Mutating a minibinder against a GNAT family N-acetyltransferase

The surface covered by this binder ran from a strand edge, past a glycine-rich loop bearing an arginine, to a partly hydrophobic loop and helix. It belongs to our target, a GNAT family N-acetyltransferase.

The target sequence was: MTLHIERSLDPTHEEREAILAPLRVYNAAHAGPAKPEPVALLVRDDHGEILGGLYGRVLDQWLFIELLSVPEQARGQGMGSRLMAMVEELAREKECVGIWLDTFSFQAPAFYTKLGYSEFGHIADYPPGHKRHFFQKRLINLE

The starting binder, a helical protein of 91 residues, was: SEKERLFEMREELKELYEEVLENPGDEEIFKKFLKKLLERMDLFYKYTGFRPNISPDDFVEMLEEIAEEGDYEKAAEIGWELVEEGTKFIQ

Here is the predicted structure of the unmutated complex.
Amino acid sequence: MTLHIERSLDPTHEEREAILAPLRVYNAAHAGPAKPEPVALLVRDDHGEILGGLYGRVLDQWLFIELLSVPEQARGQGMGSRLMAMVEELAREKECVGIWLDTFSFQAPAFYTKLGYSEFGHIADYPPGHKRHFFQKRLINLE
Amino acid sequence: SEKERLFEMREELKELYEEVLENPGDEEIFKKFLKKLLERMDLFYKYTGFRPNISPDDFVEMLEEIAEEGDYEKAAEIGWELVEEGTKFIQ
């Protein structure tokens, strides 16, 4: 059998799934199901329109915060801190070990430090001239 | 233009930041810095279209809390670093 490597510079969903499928089988056999569980906290106005909020995924007992958007209409209400407090409660309900996220140096990373998150790494020049910081907060001690 | 105003406000904020460092604990100087910072953050997010992780009002309130704990210099440094990072982003 002859194998070759082919470049795909705009891969299809099907090509991605073909790569993922054997990993899914192997990882399930060794670590159990590895499907991310999406969660969200929605900020709605009094007409029910979604203005912002928090979107995350629970995987392997860790909650990754992917998106956090505080709407302009929520100014002066501590909405960012309220969303973070609510997601921490949700993570505890899901029995998460902790929460992690990334943020850029121009997105006020000190906000997370104030909330008790710890930086565990960063990538310099991502984008060039800036840093991408990675934060975590443990909610339970497994020892 | 909004971009030109953002660069102009950066220079204004640099002078206010330096005044805070030279006069730690002077609440009037610190309030001037925070007021200009808030105005610039509002313009920055309007210009870039970013959805902030923390609103400008809440960020300024966080800096006021740090200053009330006695660390005006740290509060000003946090605010100034955000200005510098934002300015690099829009160059």

Every structure and outcome here was predicted by computer, and none was measured. All mutations were in the binder, each made on the running best and compared with it.

The first step was p.Phe59Tyr/p.Gly86Gln. Phe59 rested against target Ala108, while Gly86 had no lasting contact. I'd call the pair a predicted winner, and it was carried forward. Tyr59 kept the old contact, and Gln86 lay against target Phe106 and hydrogen-bonded to its backbone. That bond may explain the gain, though neither mutation was tried alone.

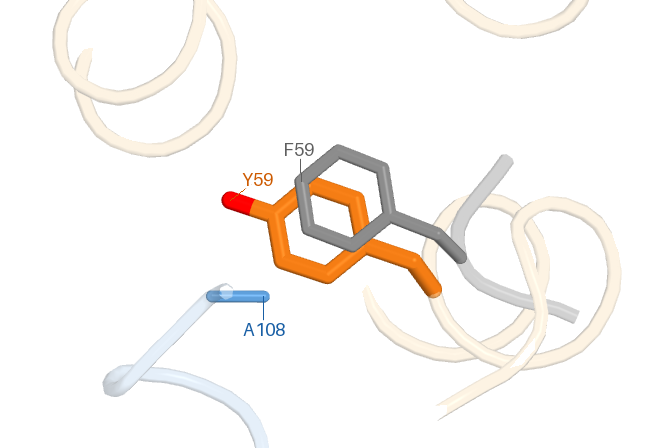
Binder p.Phe59Tyr beside target Ala108, with the old side chain gray, the new one orange and the target blue. Only one of the repeated predictions is pictured each time, with dashes for its possible hydrogen bonds; a bond that most other predictions lack is treated as absent in the text.

Next came p.Met62His, at a methionine touching target Ala110, Phe111 and Lys114. The prediction rendered the binder far less potent. No reliable bound arrangement emerged, but a polar ring presumably suited this greasy patch less than a flexible, nonpolar chain.

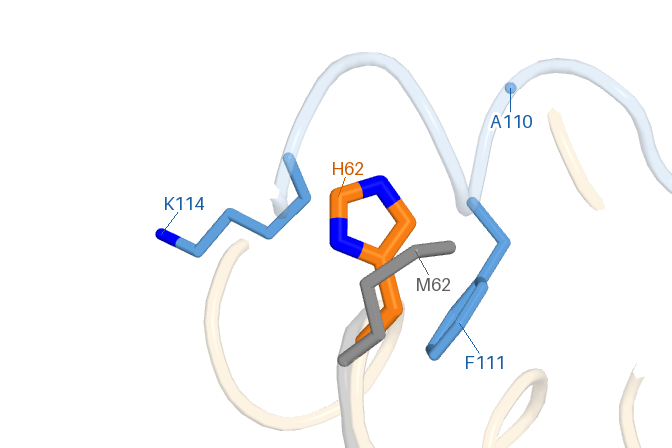
Binder p.Met62His with target Ala110, Phe111 and Lys114.

In p.Ser55Asp/p.Met62Tyr, the same methionine changed along with a serine that grazed target Val70. The pair was predicted to be inferior to the running best. Asp55 formed a salt bridge with target Arg75 and a hydrogen bond to the Gly76 backbone, but Tyr62 missed target Phe111, and binder Asp58 lost its bond to target Gly78. Those losses may have outweighed the gains.

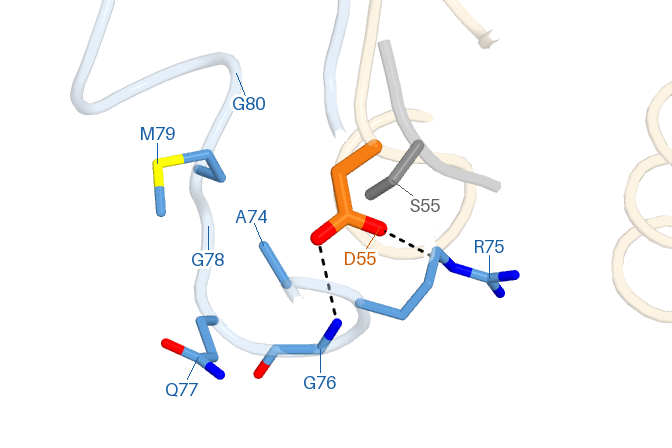
Binder p.Ser55Asp beside the target stretch from Ala74 to Gly80.

With p.Ile54Leu, a loop residue leaning on target Phe111 was replaced by its isomer. In the model, this disfavored binding. The complex was too uncertain to interpret, so I can only suggest that the position of the side chain's branch mattered.

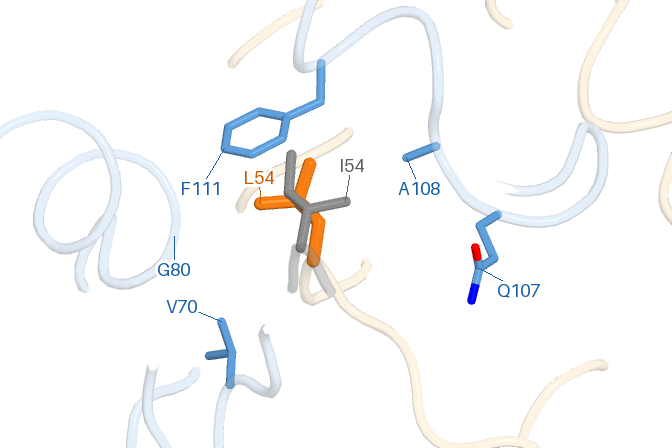
Binder p.Ile54Leu among target Val70, Gly80, Gln107, Ala108 and Phe111.

Then came p.Pro52Val, where the proline shared a backbone hydrogen bond with target Val70. With this mutation, recognition was expected to deteriorate sharply. The binder could not be placed with confidence. Perhaps the proline ring had held the loop in shape for that bond.

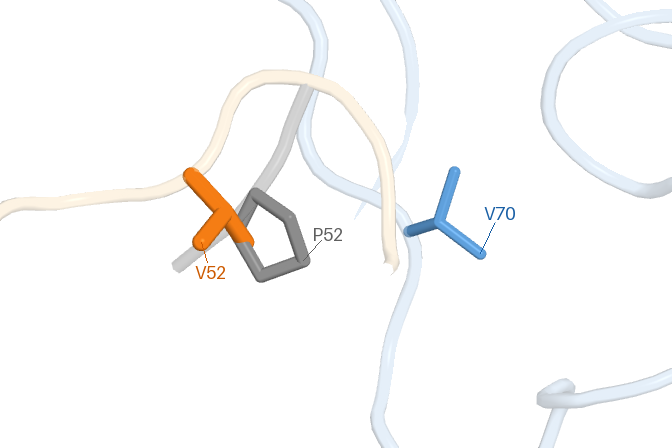
Binder p.Pro52Val beside target Val70.

The step p.Met62Glu returned to the methionine on target Ala110, Phe111 and Lys114. The model expected binding to fall. Glu62 hydrogen-bonded to target Ser81 and still touched Lys114, but left Ala110 and Phe111, apparently a poor trade of nonpolar contact for charge.

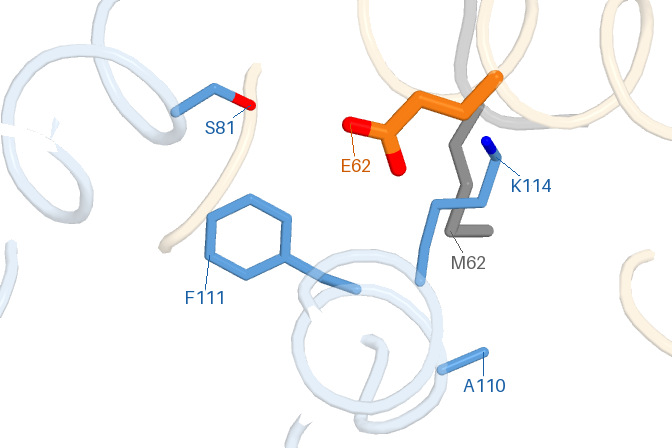
Binder p.Met62Glu with target Ser81, Ala110, Phe111 and Lys114.

On the binder's fourth helix, p.Ile78Trp replaced a residue that only just reached target Ala110. I'd call it a winner for predicted binding, and it joined the running best. Trp78 covered target Ala110 and Thr113, while binder Met62 gave up Ala110. The broad indole probably spanned a gap that isoleucine could not.

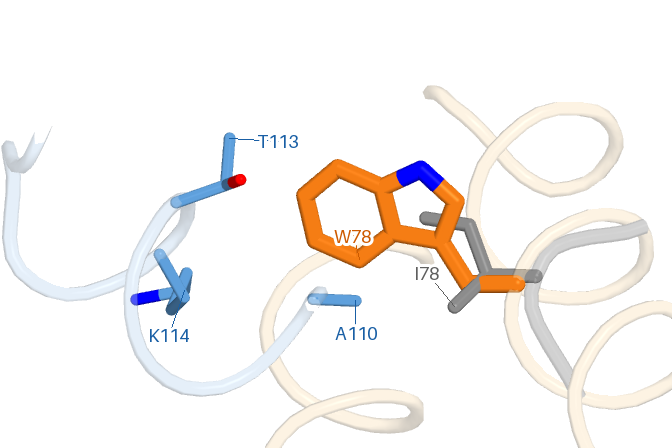
Binder p.Ile78Trp with target Ala110, Thr113 and Lys114.

Next was p.Tyr45Asp/p.Asp57Asn. Tyr45 brushed target Phe106, and Asp57 hydrogen-bonded to the backbone of target Gly76. As modelled, the pair left the binder much less potent. Asp45 made no stable contact, and Asn57 bonded to target Arg75 instead. Losing either the aromatic ring or the negative charge near that arginine could have been responsible.

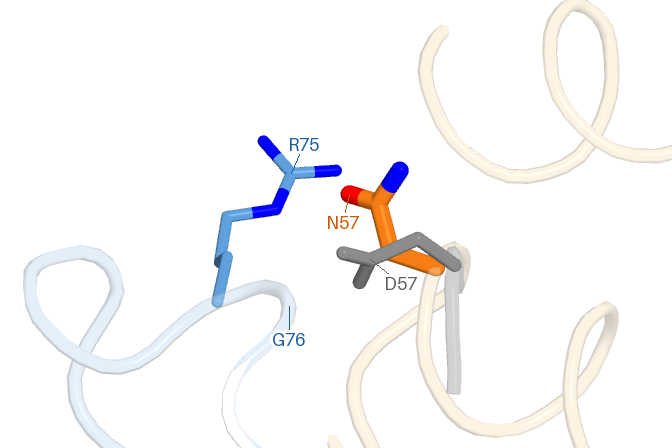
Binder p.Asp57Asn with target Arg75 and Gly76.

The mutation p.Leu38Ala shortened a leucine in marginal contact with target Arg75. In predicted binding, it was inferior to the running best. Ala38 had no persistent target contact, and binder Asp57 lost its bond to target Gly76, so the leucine may have supported neighboring interface residues.

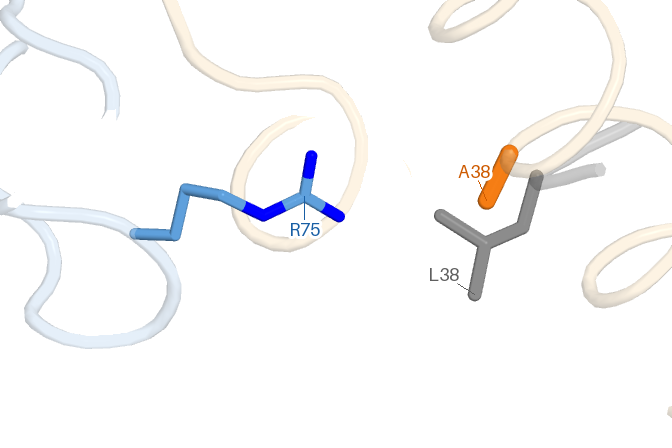
Binder p.Leu38Ala near target Arg75.

Then p.Pro52Val came up again, now alongside Trp78, with the proline still bonded to the backbone of target Val70. It strongly disfavored binding in the model. Again there was no trustworthy complex, consistent with a loop that depended on proline's rigidity.

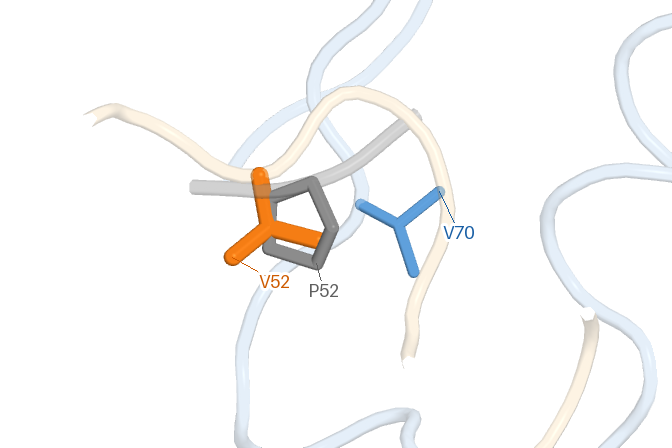
Binder p.Pro52Val and target Val70.

In p.Met62Phe/p.Trp78Ile, the outgoing methionine touched target Phe111 and Lys114, and the tryptophan target Ala110 and Thr113. With both changed, recognition was predicted to deteriorate greatly. Phe62 reached target Ala110, Phe111 and Lys114, but Ile78 only skimmed Ala110. Target Lys114 gained a salt bridge with binder Glu69 and lost contact with binder Ile66. Removing the tryptophan probably explained part of the drop, and a rigid ring at 62 may have added to it.

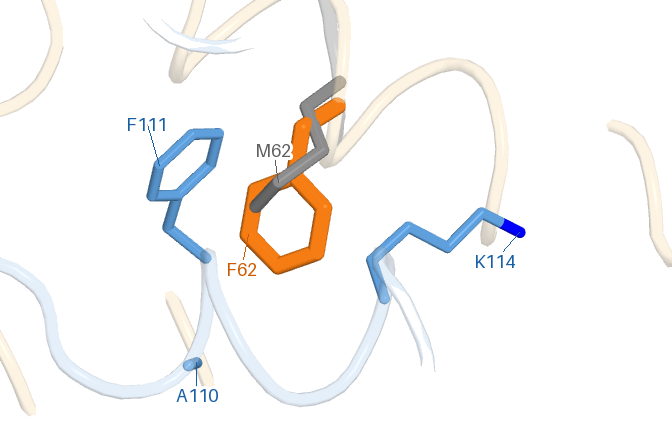
Binder p.Met62Phe with target Ala110, Phe111 and Lys114.

The step p.Arg51Tyr replaced an arginine lying loosely by target Leu51 and Ser69 through Glu72. The model expected binding to fall. Tyr51 settled against target Ser69, which did not explain the decline, but losing a positive charge near target Glu72 might.

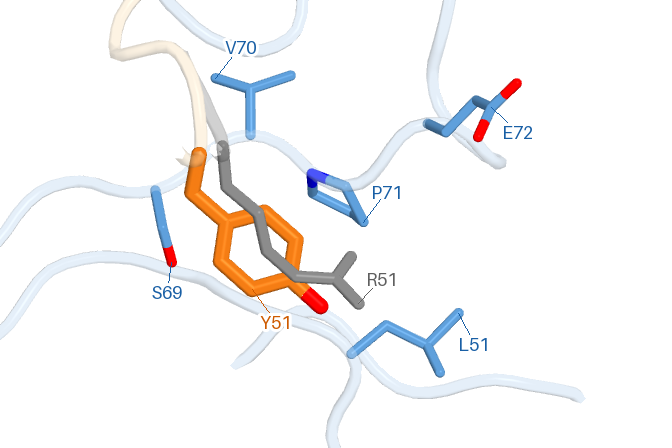
Binder p.Arg51Tyr with target Leu51, Ser69, Val70, Pro71 and Glu72.

Nearby, p.Asn53Gln lengthened a residue that touched target Leu68 and hydrogen-bonded to target Tyr112 and the Gln107 backbone. I'd call this a computed winner, and it was kept. Gln53 nestled against target Leu68, Gln107 and Tyr112, with hydrogen bonds to Thr103 and Tyr112. The extra methylene seemed to let the same amide fill the site more fully.

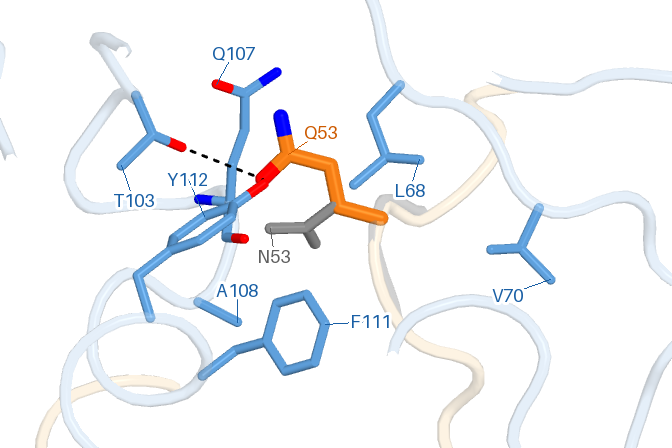
Binder p.Asn53Gln among target residues including Leu68, Thr103, Gln107 and Tyr112.

When p.Arg51Lys was tried, the arginine lay on target Ser69 and bonded to the backbone of target Leu51. The prediction left the binder about equally potent, and the arginine stayed. Lys51 merely grazed target Ser69 and Val70. Taken with the tyrosine result, this suggested that a flexible, positive side chain mattered more than the particular hydrogen bond.

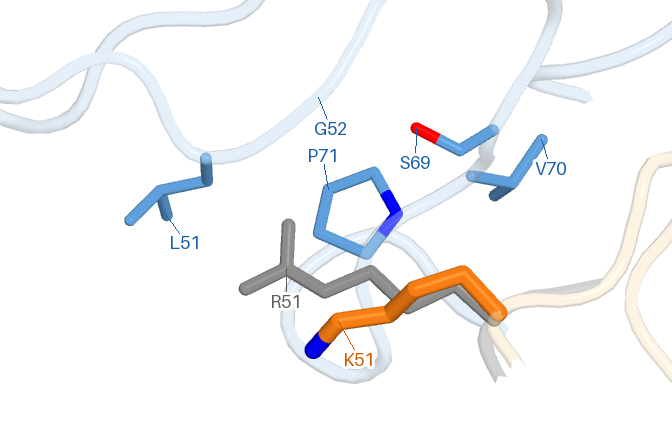
Binder p.Arg51Lys with target Leu51, Gly52, Ser69, Val70 and Pro71.

Next came p.Asp42Gln/p.Phe89Leu. Asp42 formed a salt bridge with target Arg75, and Phe89 touched target Phe106. The pair had a roughly neutral influence on modelled binding and was not kept. Gln42 lost the bridge, and binder Asp57 loosened its hold on the same target loop as binder Ser55 and Asp58 gained contact there. Leu89 touched target Phe106 and His130. Gains and losses may have cancelled.

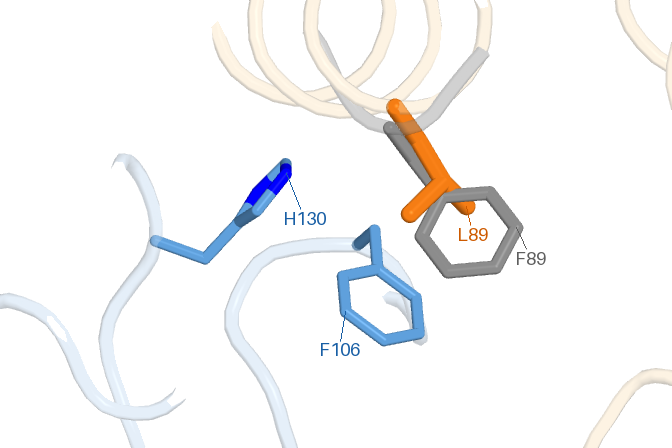
Binder p.Phe89Leu with target Phe106 and His130.

The mutation p.Trp78Met replaced the ring lying across target Ala110 and Thr113. With it, recognition was expected to deteriorate. Met78 retained only Ala110. Like isoleucine, it seemed too small to cover this face of the target helix.

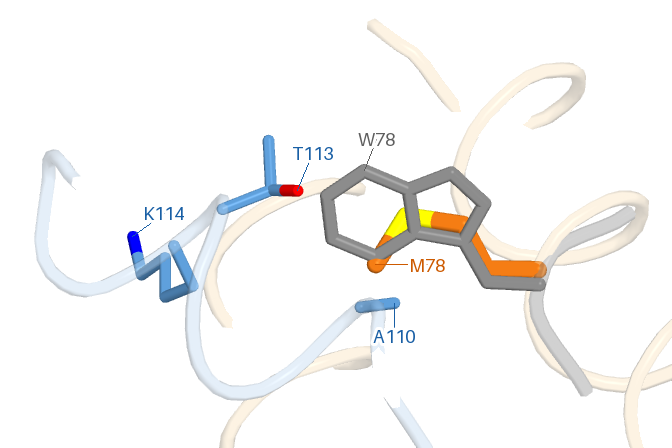
Binder p.Trp78Met with target Ala110, Thr113 and Lys114.

In p.Glu85Pro, the outgoing glutamate hydrogen-bonded to target Ser105 and His130 and rested on Ser105 and Phe106. The model expected binding to rise, and this became the running best. Pro85 stayed against Ser105 and Phe106 without the hydrogen bonds. Binder Trp78 now reached target Lys114, while binder Tyr59 and Leu82 left target Ala108. Proline usually strains a helix, but here a compact, uncharged ring may have let the binder settle differently.

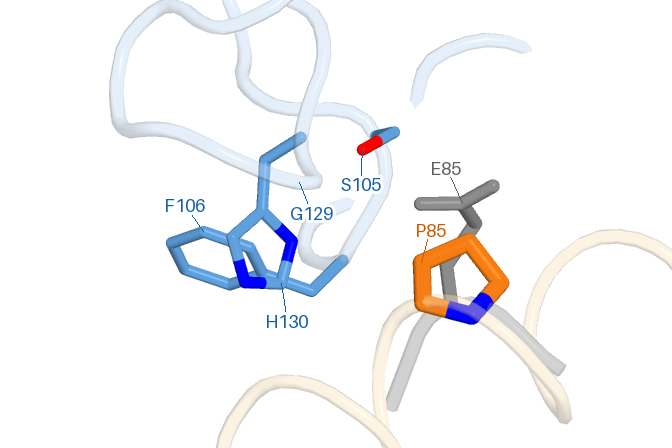
Binder p.Glu85Pro with target Ser105, Phe106, Gly129 and His130.

The step p.Val83Thr changed a valine with no sustained target contact. I'd call it a heavy loser for predicted binding. Thr83 also stayed off the target, but contacts shifted elsewhere: binder Gln53 no longer lay against target Tyr112, while binder Phe50 and Asp58 gained contacts. A polar hydroxyl may have disturbed the binder's own packing.

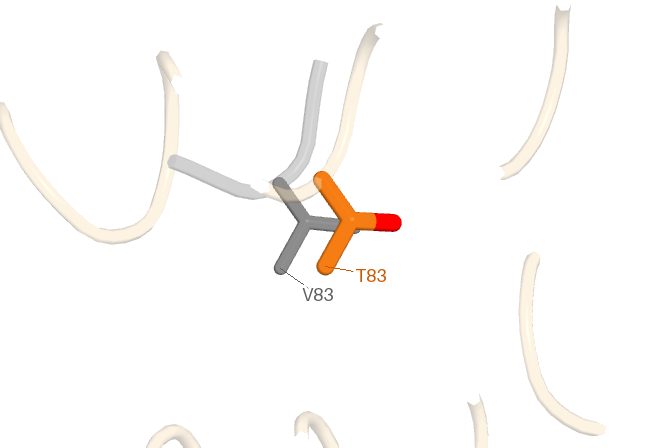
Binder p.Val83Thr, with no target residue near enough to draw.

The best design overall therefore carried p.Asn53Gln/p.Phe59Tyr/p.Ile78Trp/p.Glu85Pro/p.Gly86Gln. It was predicted to bind far better than the start, with a confidently modelled interface.

Its sequence was: SEKERLFEMREELKELYEEVLENPGDEEIFKKFLKKLLERMDLFYKYTGFRPQISPDDYVEMLEEIAEEGDYEKAAEWGWELVEPQTKFIQ

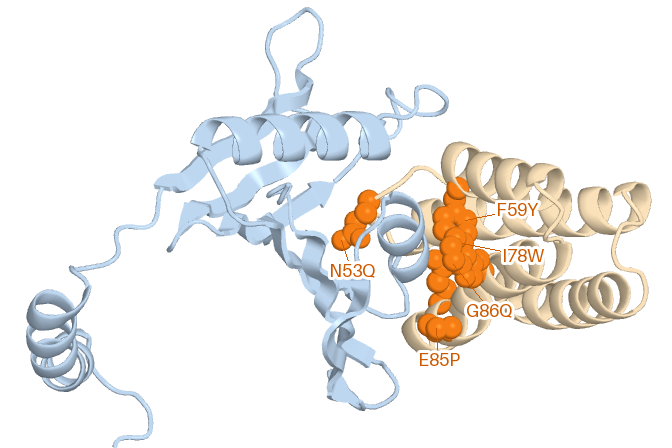
The whole final complex, with the target pale blue, the binder pale orange and side chains differing from the start as orange spheres.

So what did this target want? In the binder's loop, the predictions favored a flexible positive residue at 51, proline at 52 against the backbone of target Val70, glutamine at 53 reaching target Thr103 and Tyr112, and isoleucine at 54 on target Phe111. Along the target helix from Ala110 to Lys114, they favored methionine at binder position 62 and a broad tryptophan at 78. Around target Phe106, they favored proline at 85 and glutamine at 86, the latter tested only together with Tyr59. Binder aspartates at 42, 57 and 58 met the target's Arg75 loop, although the bridge from 42 appeared dispensable in a paired change.

The predictions argued against rings or charge at 62, smaller side chains at 78, and reshaping 52 or 54. They also favored leaving binder Leu38 and Val83 alone, since even residues with little or no target contact mattered to modelled binding.